# Fitting a helical minibinder to an LppP/LprE lipoprotein

A phenylalanine stands out on one strand of this site, right beside a glutamate, and the starting minibinder laid a helix across both. The target is an LppP/LprE family lipoprotein from Rothia, possibly just one domain of it.

Target sequence: MPENIPTKNPELNTYDPCAEFSWITMDLKNGTGSSPAHLLFFSHGEFIGVAEQKPFGKFVPHRLSPTSVEVRYVYPKADECNACATGQAISVYTFDPQTRQVSRTGELPPVN

Starting binder: MPKDPSAVAKLLVRLIEEGKIARRSLRRLLRAMREIAEYHADDPEVYRAYYRAYLRVKRAYERVISR

Modelled complex:
Amino acid sequence: MPENIPTKNPELNTYDPCAEFSWITMDLKNGTGSSPAHLLFFSHGEFIGVAEQKPFGKFVPHRLSPTSVEVRYVYPKADECNACATGQAISVYTFDPQTRQVSRTGELPPVN
Amino acid sequence: MPKDPSAVAKLLVRLIEEGKIARRSLRRLLRAMREIAEYHADDPEVYRAYYRAYLRVKRAYERVISR
């Protein structure tokens, strides 16, 4: 639900203690496409966990529903430098209010 | 724009001090932030940035639980 919680930057300021599911993103100012970025999940102010134990490069989150977020990962393909990454993989993270767990569907960047 | 660890730490500190993060989950948050810093152990400048963010959040947690 949209409310008076700050929404200045959707990727950074999507934390919402009134929401069933929200998140905070964290990465380095000058990170490249292969530099890991971190996604912290919350439900009603409770910290649930992180999206991936081994984070992938940069990502762009986009809320799909009150309990789900689409994450577009950007990664360098085999012949690309980190700054020139064009690879994309789309995942959807869904929060289950009953189990209070987050599950993922879709694709992740290639390992290694 | 980049979302660096210092900016996230400032946000988390504010939320903790305002009671907007559930107290039962704060130790889990701190563990996650420390593990994120440790993931970057092979890059000292990156490690330092994340570890300083972790310490700022940890200090806020310690102030809240000591009230």

Nothing was measured in a lab: the structures were predicted, and each effect was judged from the computed interface.

The binder had three helices. Its opening loop ran alongside target Thr25 and Asp27, helix 1 covered Ile24 and Met26, helix 2 crossed Glu46, Phe47 and His38, and helix 3 reached Leu28. Each round mutated the best design so far, and mutations carried forward only where noted.

## Round 1: Leu15 to Phe, Leu29 to Arg

Binder Leu15 rested against target Tyr15, and Leu29 against target Phe47. The variant was predicted to bind far worse. No reliable pose emerged, so its contacts are unknown, though putting a charge in a hydrophobic patch is a plausible cause.

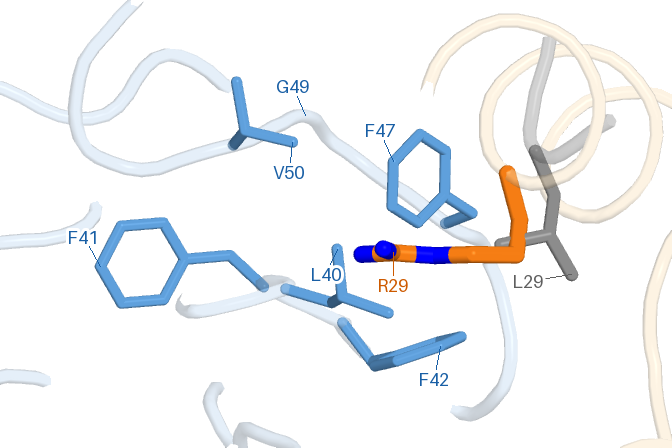
Leu29 to Arg, overlaid on the earlier pose near target Phe42 and Phe47, with the old side chain gray, the new one orange and target residues blue. Dashes in these pictures mark polar contacts in a single prediction; the discussion ignores those that don't recur across predictions.

## Round 2: Lys3 to Leu

In the opening loop, Lys3 touched target Thr25 and made a backbone hydrogen bond with Asp27. The mutation was predicted to strengthen binding and was kept. Leucine met target Ile5 and Asn13, and its backbone now bonded to Thr25 as well, while binder Pro2 settled against Thr25 and Asp27. A nonpolar side chain probably seated the loop more snugly along the strand.

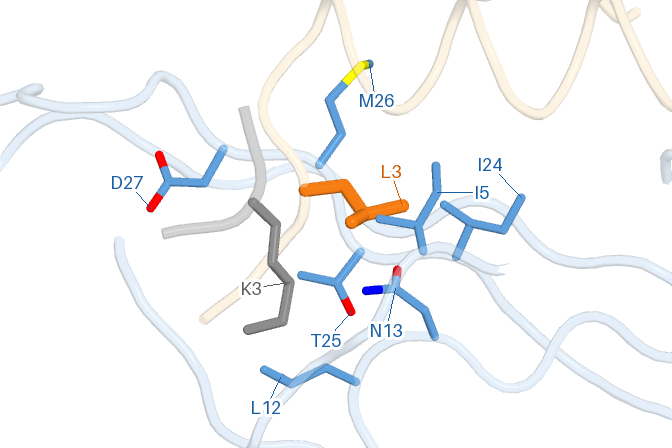
Lys3 to Leu, with target Ile5, Asn13, Thr25 and Asp27.

## Round 3: Glu18 to Phe, Glu35 to Thr, Ile36 to Leu

Glu18 in helix 1 had no lasting contact. In helix 2, Glu35 grazed target Gln53, and Ile36 lay on Met26 and His38. The calculation disfavored the combination. Phe18 hardly reached the target, while Thr35 and Leu36 both met Gln53. Leu36 left Met26, perhaps trading away useful hydrophobic contact.

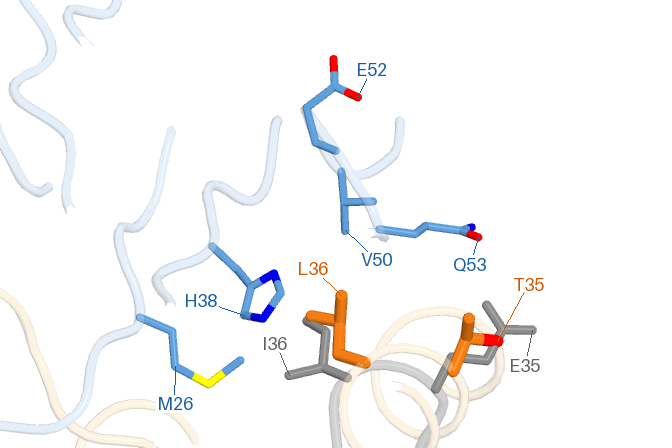
Ile36 to Leu and Glu35 to Thr, with target Met26, His38 and Gln53.

## Round 4: Pro2 to Ser, Lys20 to Val, Ile36 to Leu

Pro2 touched target Thr25 and Asp27, loop residue Lys20 hydrogen-bonded to target Tyr15, and Ile36 still covered Met26 and His38. This design was predicted to bind worse. Ser2 lost Asp27, Val20 exchanged the hydrogen bond for contact with target Pro17, and Leu36 again abandoned Met26. The repeat casts suspicion on Leu36 without isolating it.

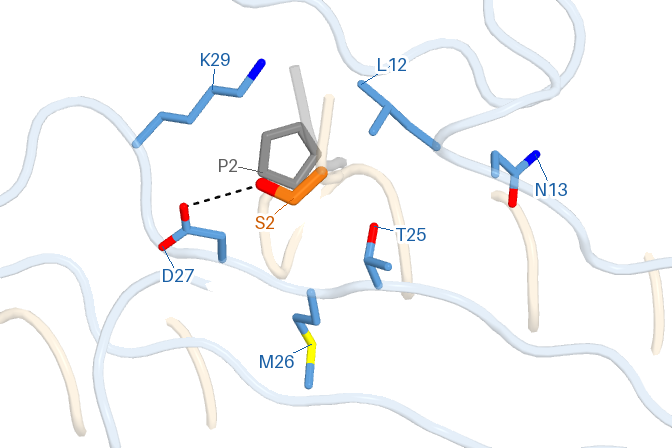
Pro2 to Ser, with target Thr25 and Asp27.

## Round 5: Lys10 to Ala, Val46 to Ala

Lys10 in helix 1 made no consistent contact, while Val46 in helix 3 leaned on target Leu28. The pair was predicted to be advantageous, and both mutations stayed. Ala46 only brushed Leu28, but binder Tyr50 regained a contact with it that had lapsed in round 2. The smaller side chain may have made room, although Ala10, still clear of the target, could also have contributed.

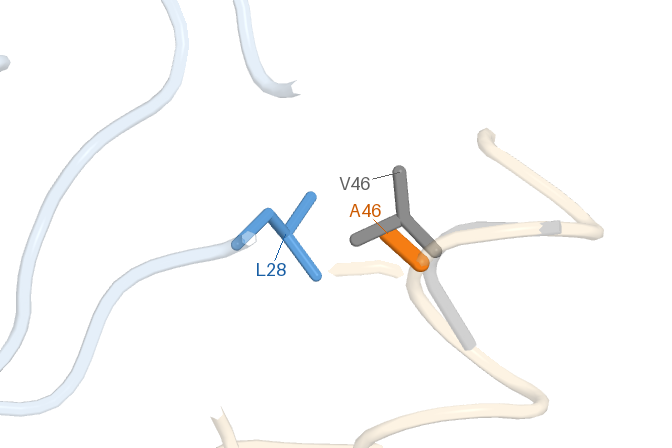
Val46 to Ala, beside target Leu28.

## Round 6: Ser6 to Ala, Glu45 to Arg

Neither Ser6 in helix 1 nor Glu45 in helix 3 engaged the target steadily. The mutations were predicted to be tolerated, with little net effect. Both new side chains stayed off the interface, which may explain why even a charge reversal passed unnoticed.

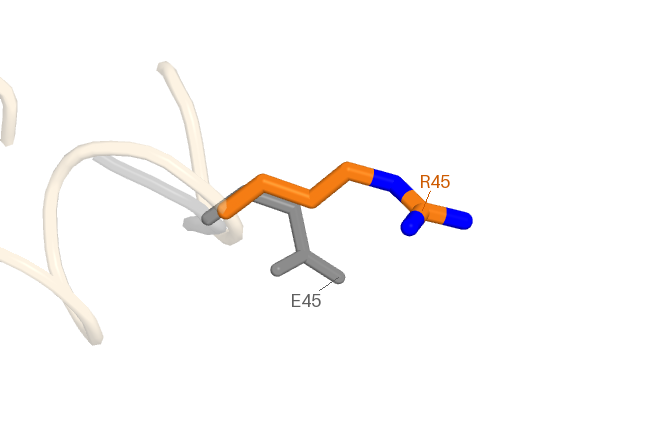
Glu45 to Arg, with no target residue near enough to draw.

## Round 7: Met1 to Gly

The binder's first residue skimmed target Pro6, Lys8, Leu12 and Asn13. Predicted binding hardly moved. Glycine made a backbone hydrogen bond to Asn13, and the methionine side chain appeared dispensable.

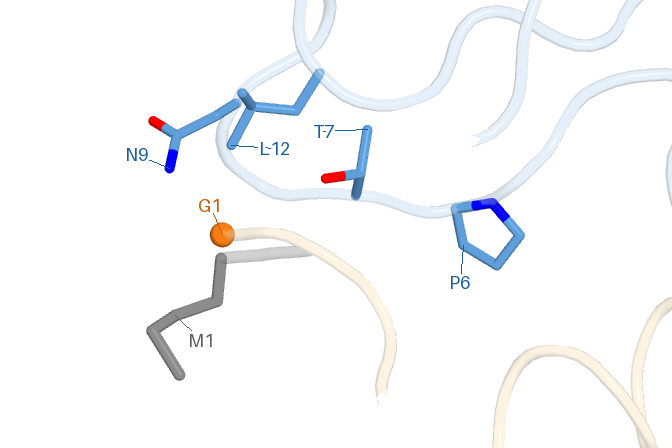
Met1 to Gly, near target Pro6, Thr7, Asn9 and Leu12.

## Round 8: Ser25 to Met, Ala46 to Lys

Ser25 in helix 2 nestled against target Glu46 and Phe47, hydrogen-bonding to the latter's backbone, and Ala46 brushed Leu28. The changes were predicted to weaken binding severely. Met25, lacking a hydroxyl, lost those contacts and met target Ile48. Lys46 reached Leu28 and bonded to Ser35, but approached the target's like-charged Lys58. Either the lost anchor or repulsion could be responsible.

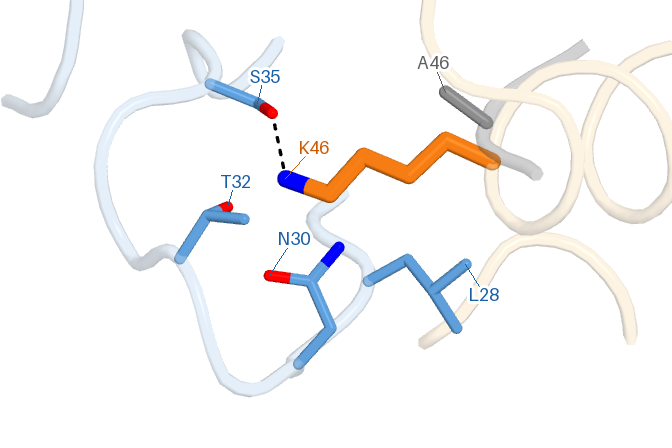
Ala46 to Lys, with target Leu28 and Ser35.

## Round 9: Pro2 to Gln, Ile21 to Val, Leu29 to Ile

Pro2 lay against target Thr25 and Asp27, loop residue Ile21 grazed Tyr15 and Gly45, and Leu29 met Phe47. The variant was disfavored by the calculation. Gln2 hydrogen-bonded to Asp27, Val21 changed little, and Ile29 added target Phe42. However, binder Leu3 lost its backbone bond to Thr25 and Arg28 its salt bridge to Glu46, which may have outweighed the gains.

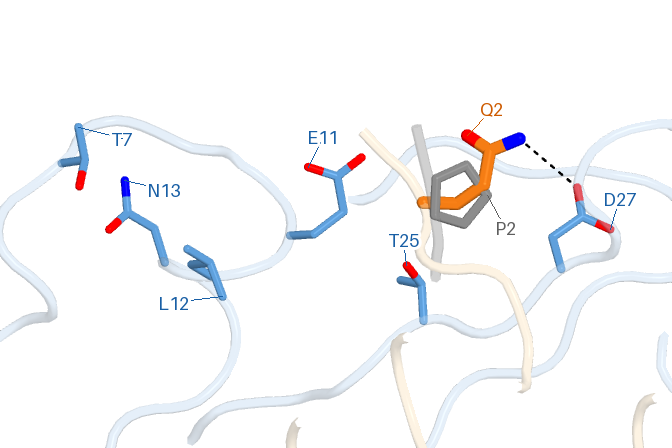
Pro2 to Gln, with target Thr25 and Asp27.

## Round 10: Leu3 to Gln, Ala22 to Phe, Ile36 to Val

Leu3 touched target Asn13 and paired with the backbones of Thr25 and Asp27. Loop residue Ala22 bonded to Gly45 and touched Glu46, while Ile36 covered Met26 and His38. Together the mutations were predicted to be very damaging. Phe22 preserved its contacts, but Gln3 held only Asp27 and Val36 only His38. The binder seemed to loosen around Thr25 and Met26 at once.

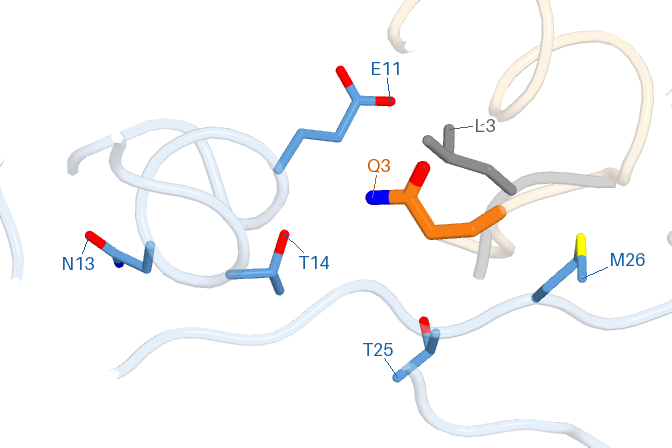
Leu3 to Gln, with target Asn13, Thr25 and Met26.

## Round 11: Ala7 to Glu

Ala7 in helix 1 had no regular partner on the target. The variant was predicted to bind about as well as before. Glutamate formed a salt bridge with target Lys29, but such pairs often gain little when water competes for both charges.

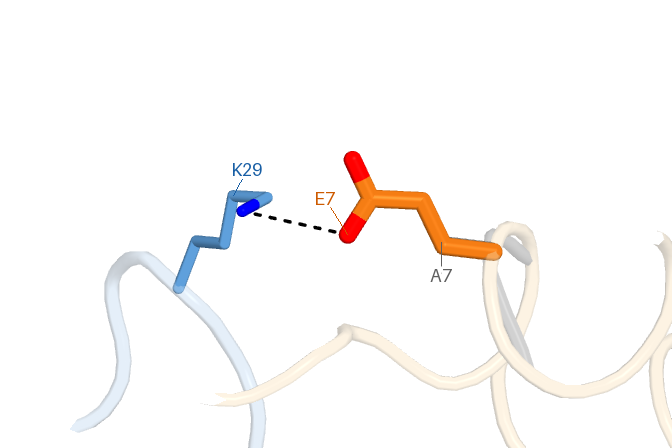
Ala7 to Glu, beside target Lys29.

## Round 12: Pro5 to Arg, Leu15 to Phe, Leu29 to Val

Pro5 began helix 1 against target Met26 and Leu28, Leu15 met Tyr15, and Leu29 met Phe47. Binding was predicted to weaken. Phe15 added target Ile24 and Val29 retained Phe47, but Arg5 moved to target Lys29, and binder Leu3 lost its backbone bonds. Proline may have been holding the opening loop in position.

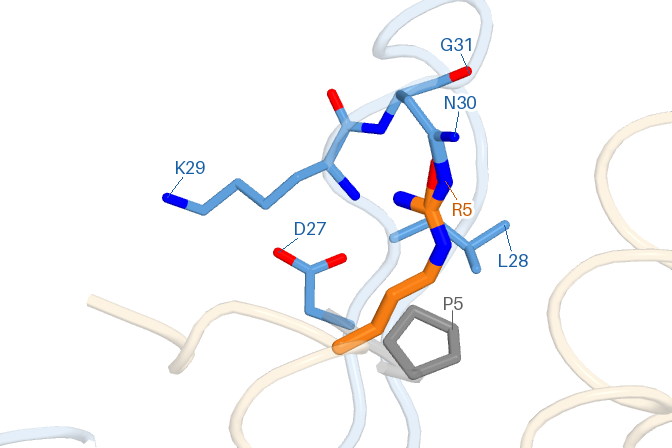
Pro5 to Arg, with the old binder overlaid on the new pose, near target Asp27, Leu28 and Lys29.

## Round 13: Ala46 to Ile

Ala46 had only glancing contact with target Leu28. This lone mutation was predicted to bind worse. Isoleucine made fuller contact with Leu28, so the contacts alone do not explain the result. Together with round 5, it suggests that a branched side chain fits poorly here.

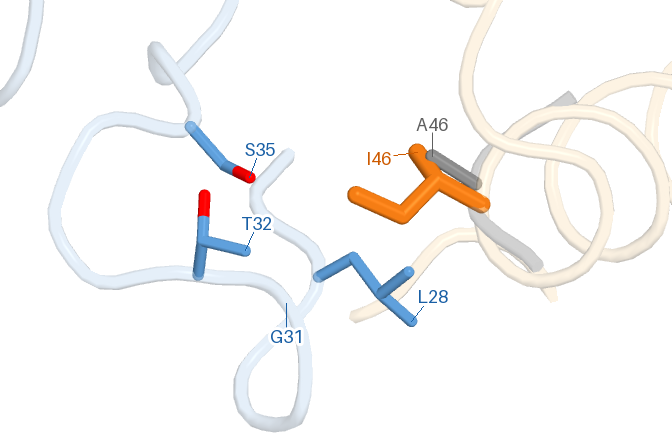
Ala46 to Ile, with target Leu28, Thr32 and Ser35.

## Round 14: Asp4 to Trp, Leu15 to Met, His40 to Met

Asp4 touched target Lys29, and Leu15 touched Tyr15. His40 in helix 2 lay against target Pro36 and hydrogen-bonded to His38. The calculation strongly disfavored this set. Trp4 and Met15 kept their partners. Met40 added Pro55 but gave up the hydrogen bond, and binder Tyr39 slipped off Pro36. Losing that polar link is one possible explanation.

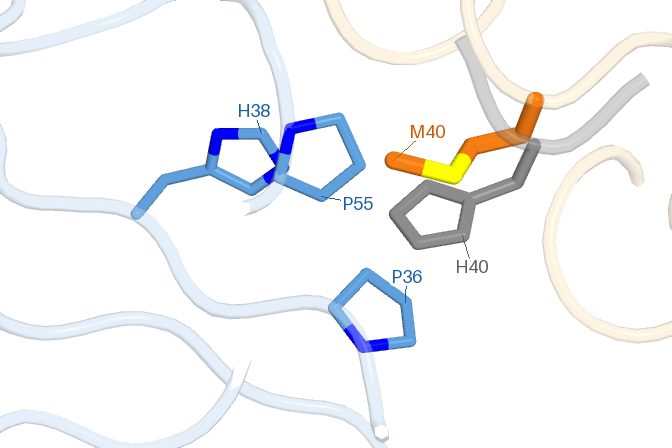
His40 to Met, with target Pro36, His38 and Pro55.

## Round 15: Leu3 to Ser, Tyr39 to Gln

Leu3 held the loop against target Asn13, Thr25 and Asp27. Tyr39 in helix 2 spanned target Pro36, Lys54 and Pro55, bonding to the Pro55 backbone. The pair was predicted to be damaging. Ser3 gained a hydrogen bond to Asp27 but lost the backbone bond to Thr25, and binder Pro2 came away. Gln39 touched only Pro55, probably a poor substitute for a ring against prolines.

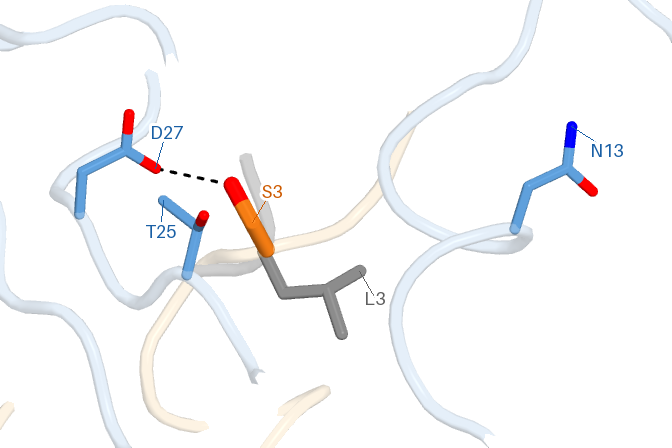
Leu3 to Ser, with target Asn13, Thr25 and Asp27.

## Round 16: Arg24 to Pro, Ala46 to Tyr

Arg24 in helix 2 formed a salt bridge with target Glu46, though it also sat near Arg100. Ala46 skimmed Leu28. The result was predicted to bind worse. Pro24 made no lasting contact, while Tyr46 met target Leu28 and bonded to Thr32 and Ser35 as binder Tyr50 lost its packing against Leu28. The missing bridge, crowding or both may have been costly.

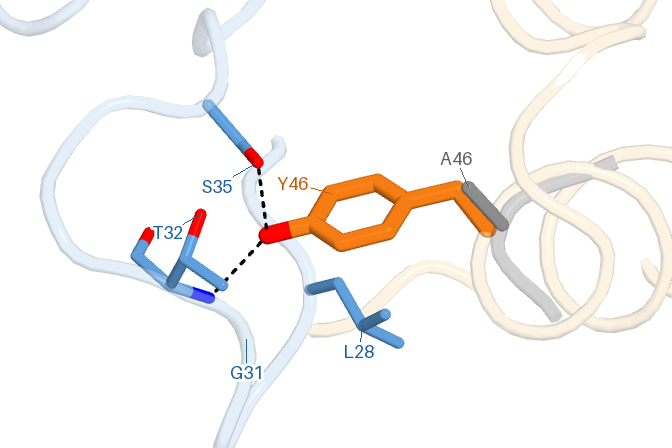
Ala46 to Tyr, with target Leu28, Gly31, Thr32 and Ser35.

## Round 17: Val8 to Trp, Leu12 to Met

In helix 1, Val8 covered target Ile24 and Met26, and Leu12 grazed Ile24 and Phe42. These mutations were predicted to weaken binding. Trp8 added target Leu40 and Met12 met Phe42, but binder Leu3, Lys20 and Tyr39 each lost contact elsewhere. Extra bulk in the middle may have unsettled the edges.

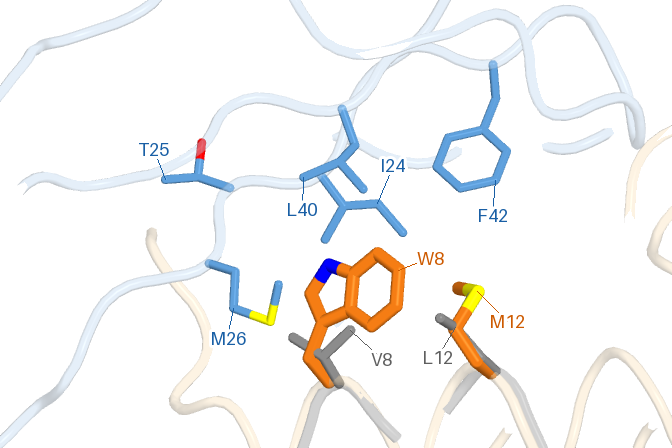
Val8 to Trp and Leu12 to Met, with target Ile24, Met26, Leu40 and Phe42.

## Round 18: Ala49 to Arg

Ala49 in helix 3 just reached target Leu28. The swap was predicted to be tolerated, without a clear gain. Arginine lay along Leu28 and bonded to the Lys29 backbone, perhaps only repaying the cost of ordering a flexible side chain.

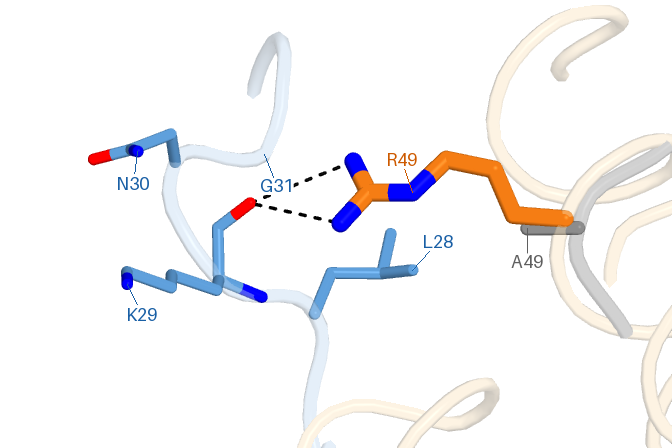
Ala49 to Arg, with target Leu28 and Lys29.

## Round 19: Met1 to Gly, Asp4 to Thr, Ser6 to Ala

Met1 lightly touched target Pro6, Lys8, Leu12 and Asn13, Asp4 met Lys29, and Ser6 had no steady partner. The calculation favored the trio, and all were kept. Gly1 grazed Leu12 and Asn13, Thr4 stayed against Lys29, and Ala6 remained clear, so the contacts offer no obvious reason. Earlier neutral results with Gly1 and Ala6 hint at Thr4, but it was never tested alone.

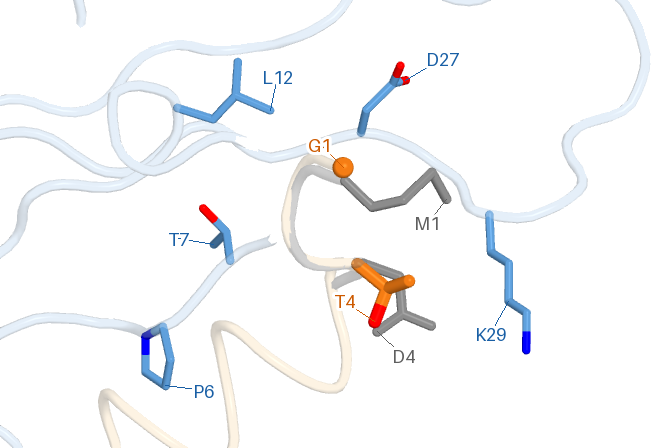
Met1 to Gly and Asp4 to Thr, with target Leu12, Asp27 and Lys29.

## What the target wants

The best design overall came from round 19 and carried Gly1, Leu3, Thr4, Ala6, Ala10 and Ala46. It was predicted to bind far better than the start, with a confidently modelled interface.

Final binder: GPLTPAAVAALLVRLIEEGKIARRSLRRLLRAMREIAEYHADDPEAYRAYYRAYLRVKRAYERVISR

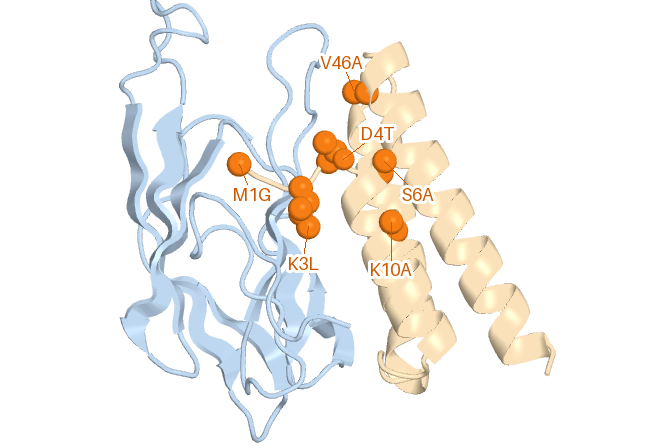
The final complex, with the target pale blue, the binder pale orange and side chains changed from the start as orange spheres.

The predictions favor an opening loop paired with the backbones of target Thr25 and Asp27, with leucine at binder position 3 and prolines at 2 and 5. They favor moderate hydrophobic side chains at binder positions 8, 29 and 36 against target Met26 and Phe47, and a small alanine at 46 that leaves Tyr50 beside target Leu28.

The favored designs also retained their polar anchors: binder Arg24 and Arg28 at target Glu46, Ser25 at the Phe47 backbone, His40 at His38, and Tyr39 across Pro36 and Pro55. Evidence on these is indirect, since none was mutated alone.

The calculations argue against bulk at binder position 46 and, less cleanly, against polar residues at 3, charge at 29 and shifting position 36 off target Met26. New polar contacts at the rim were predicted to add little.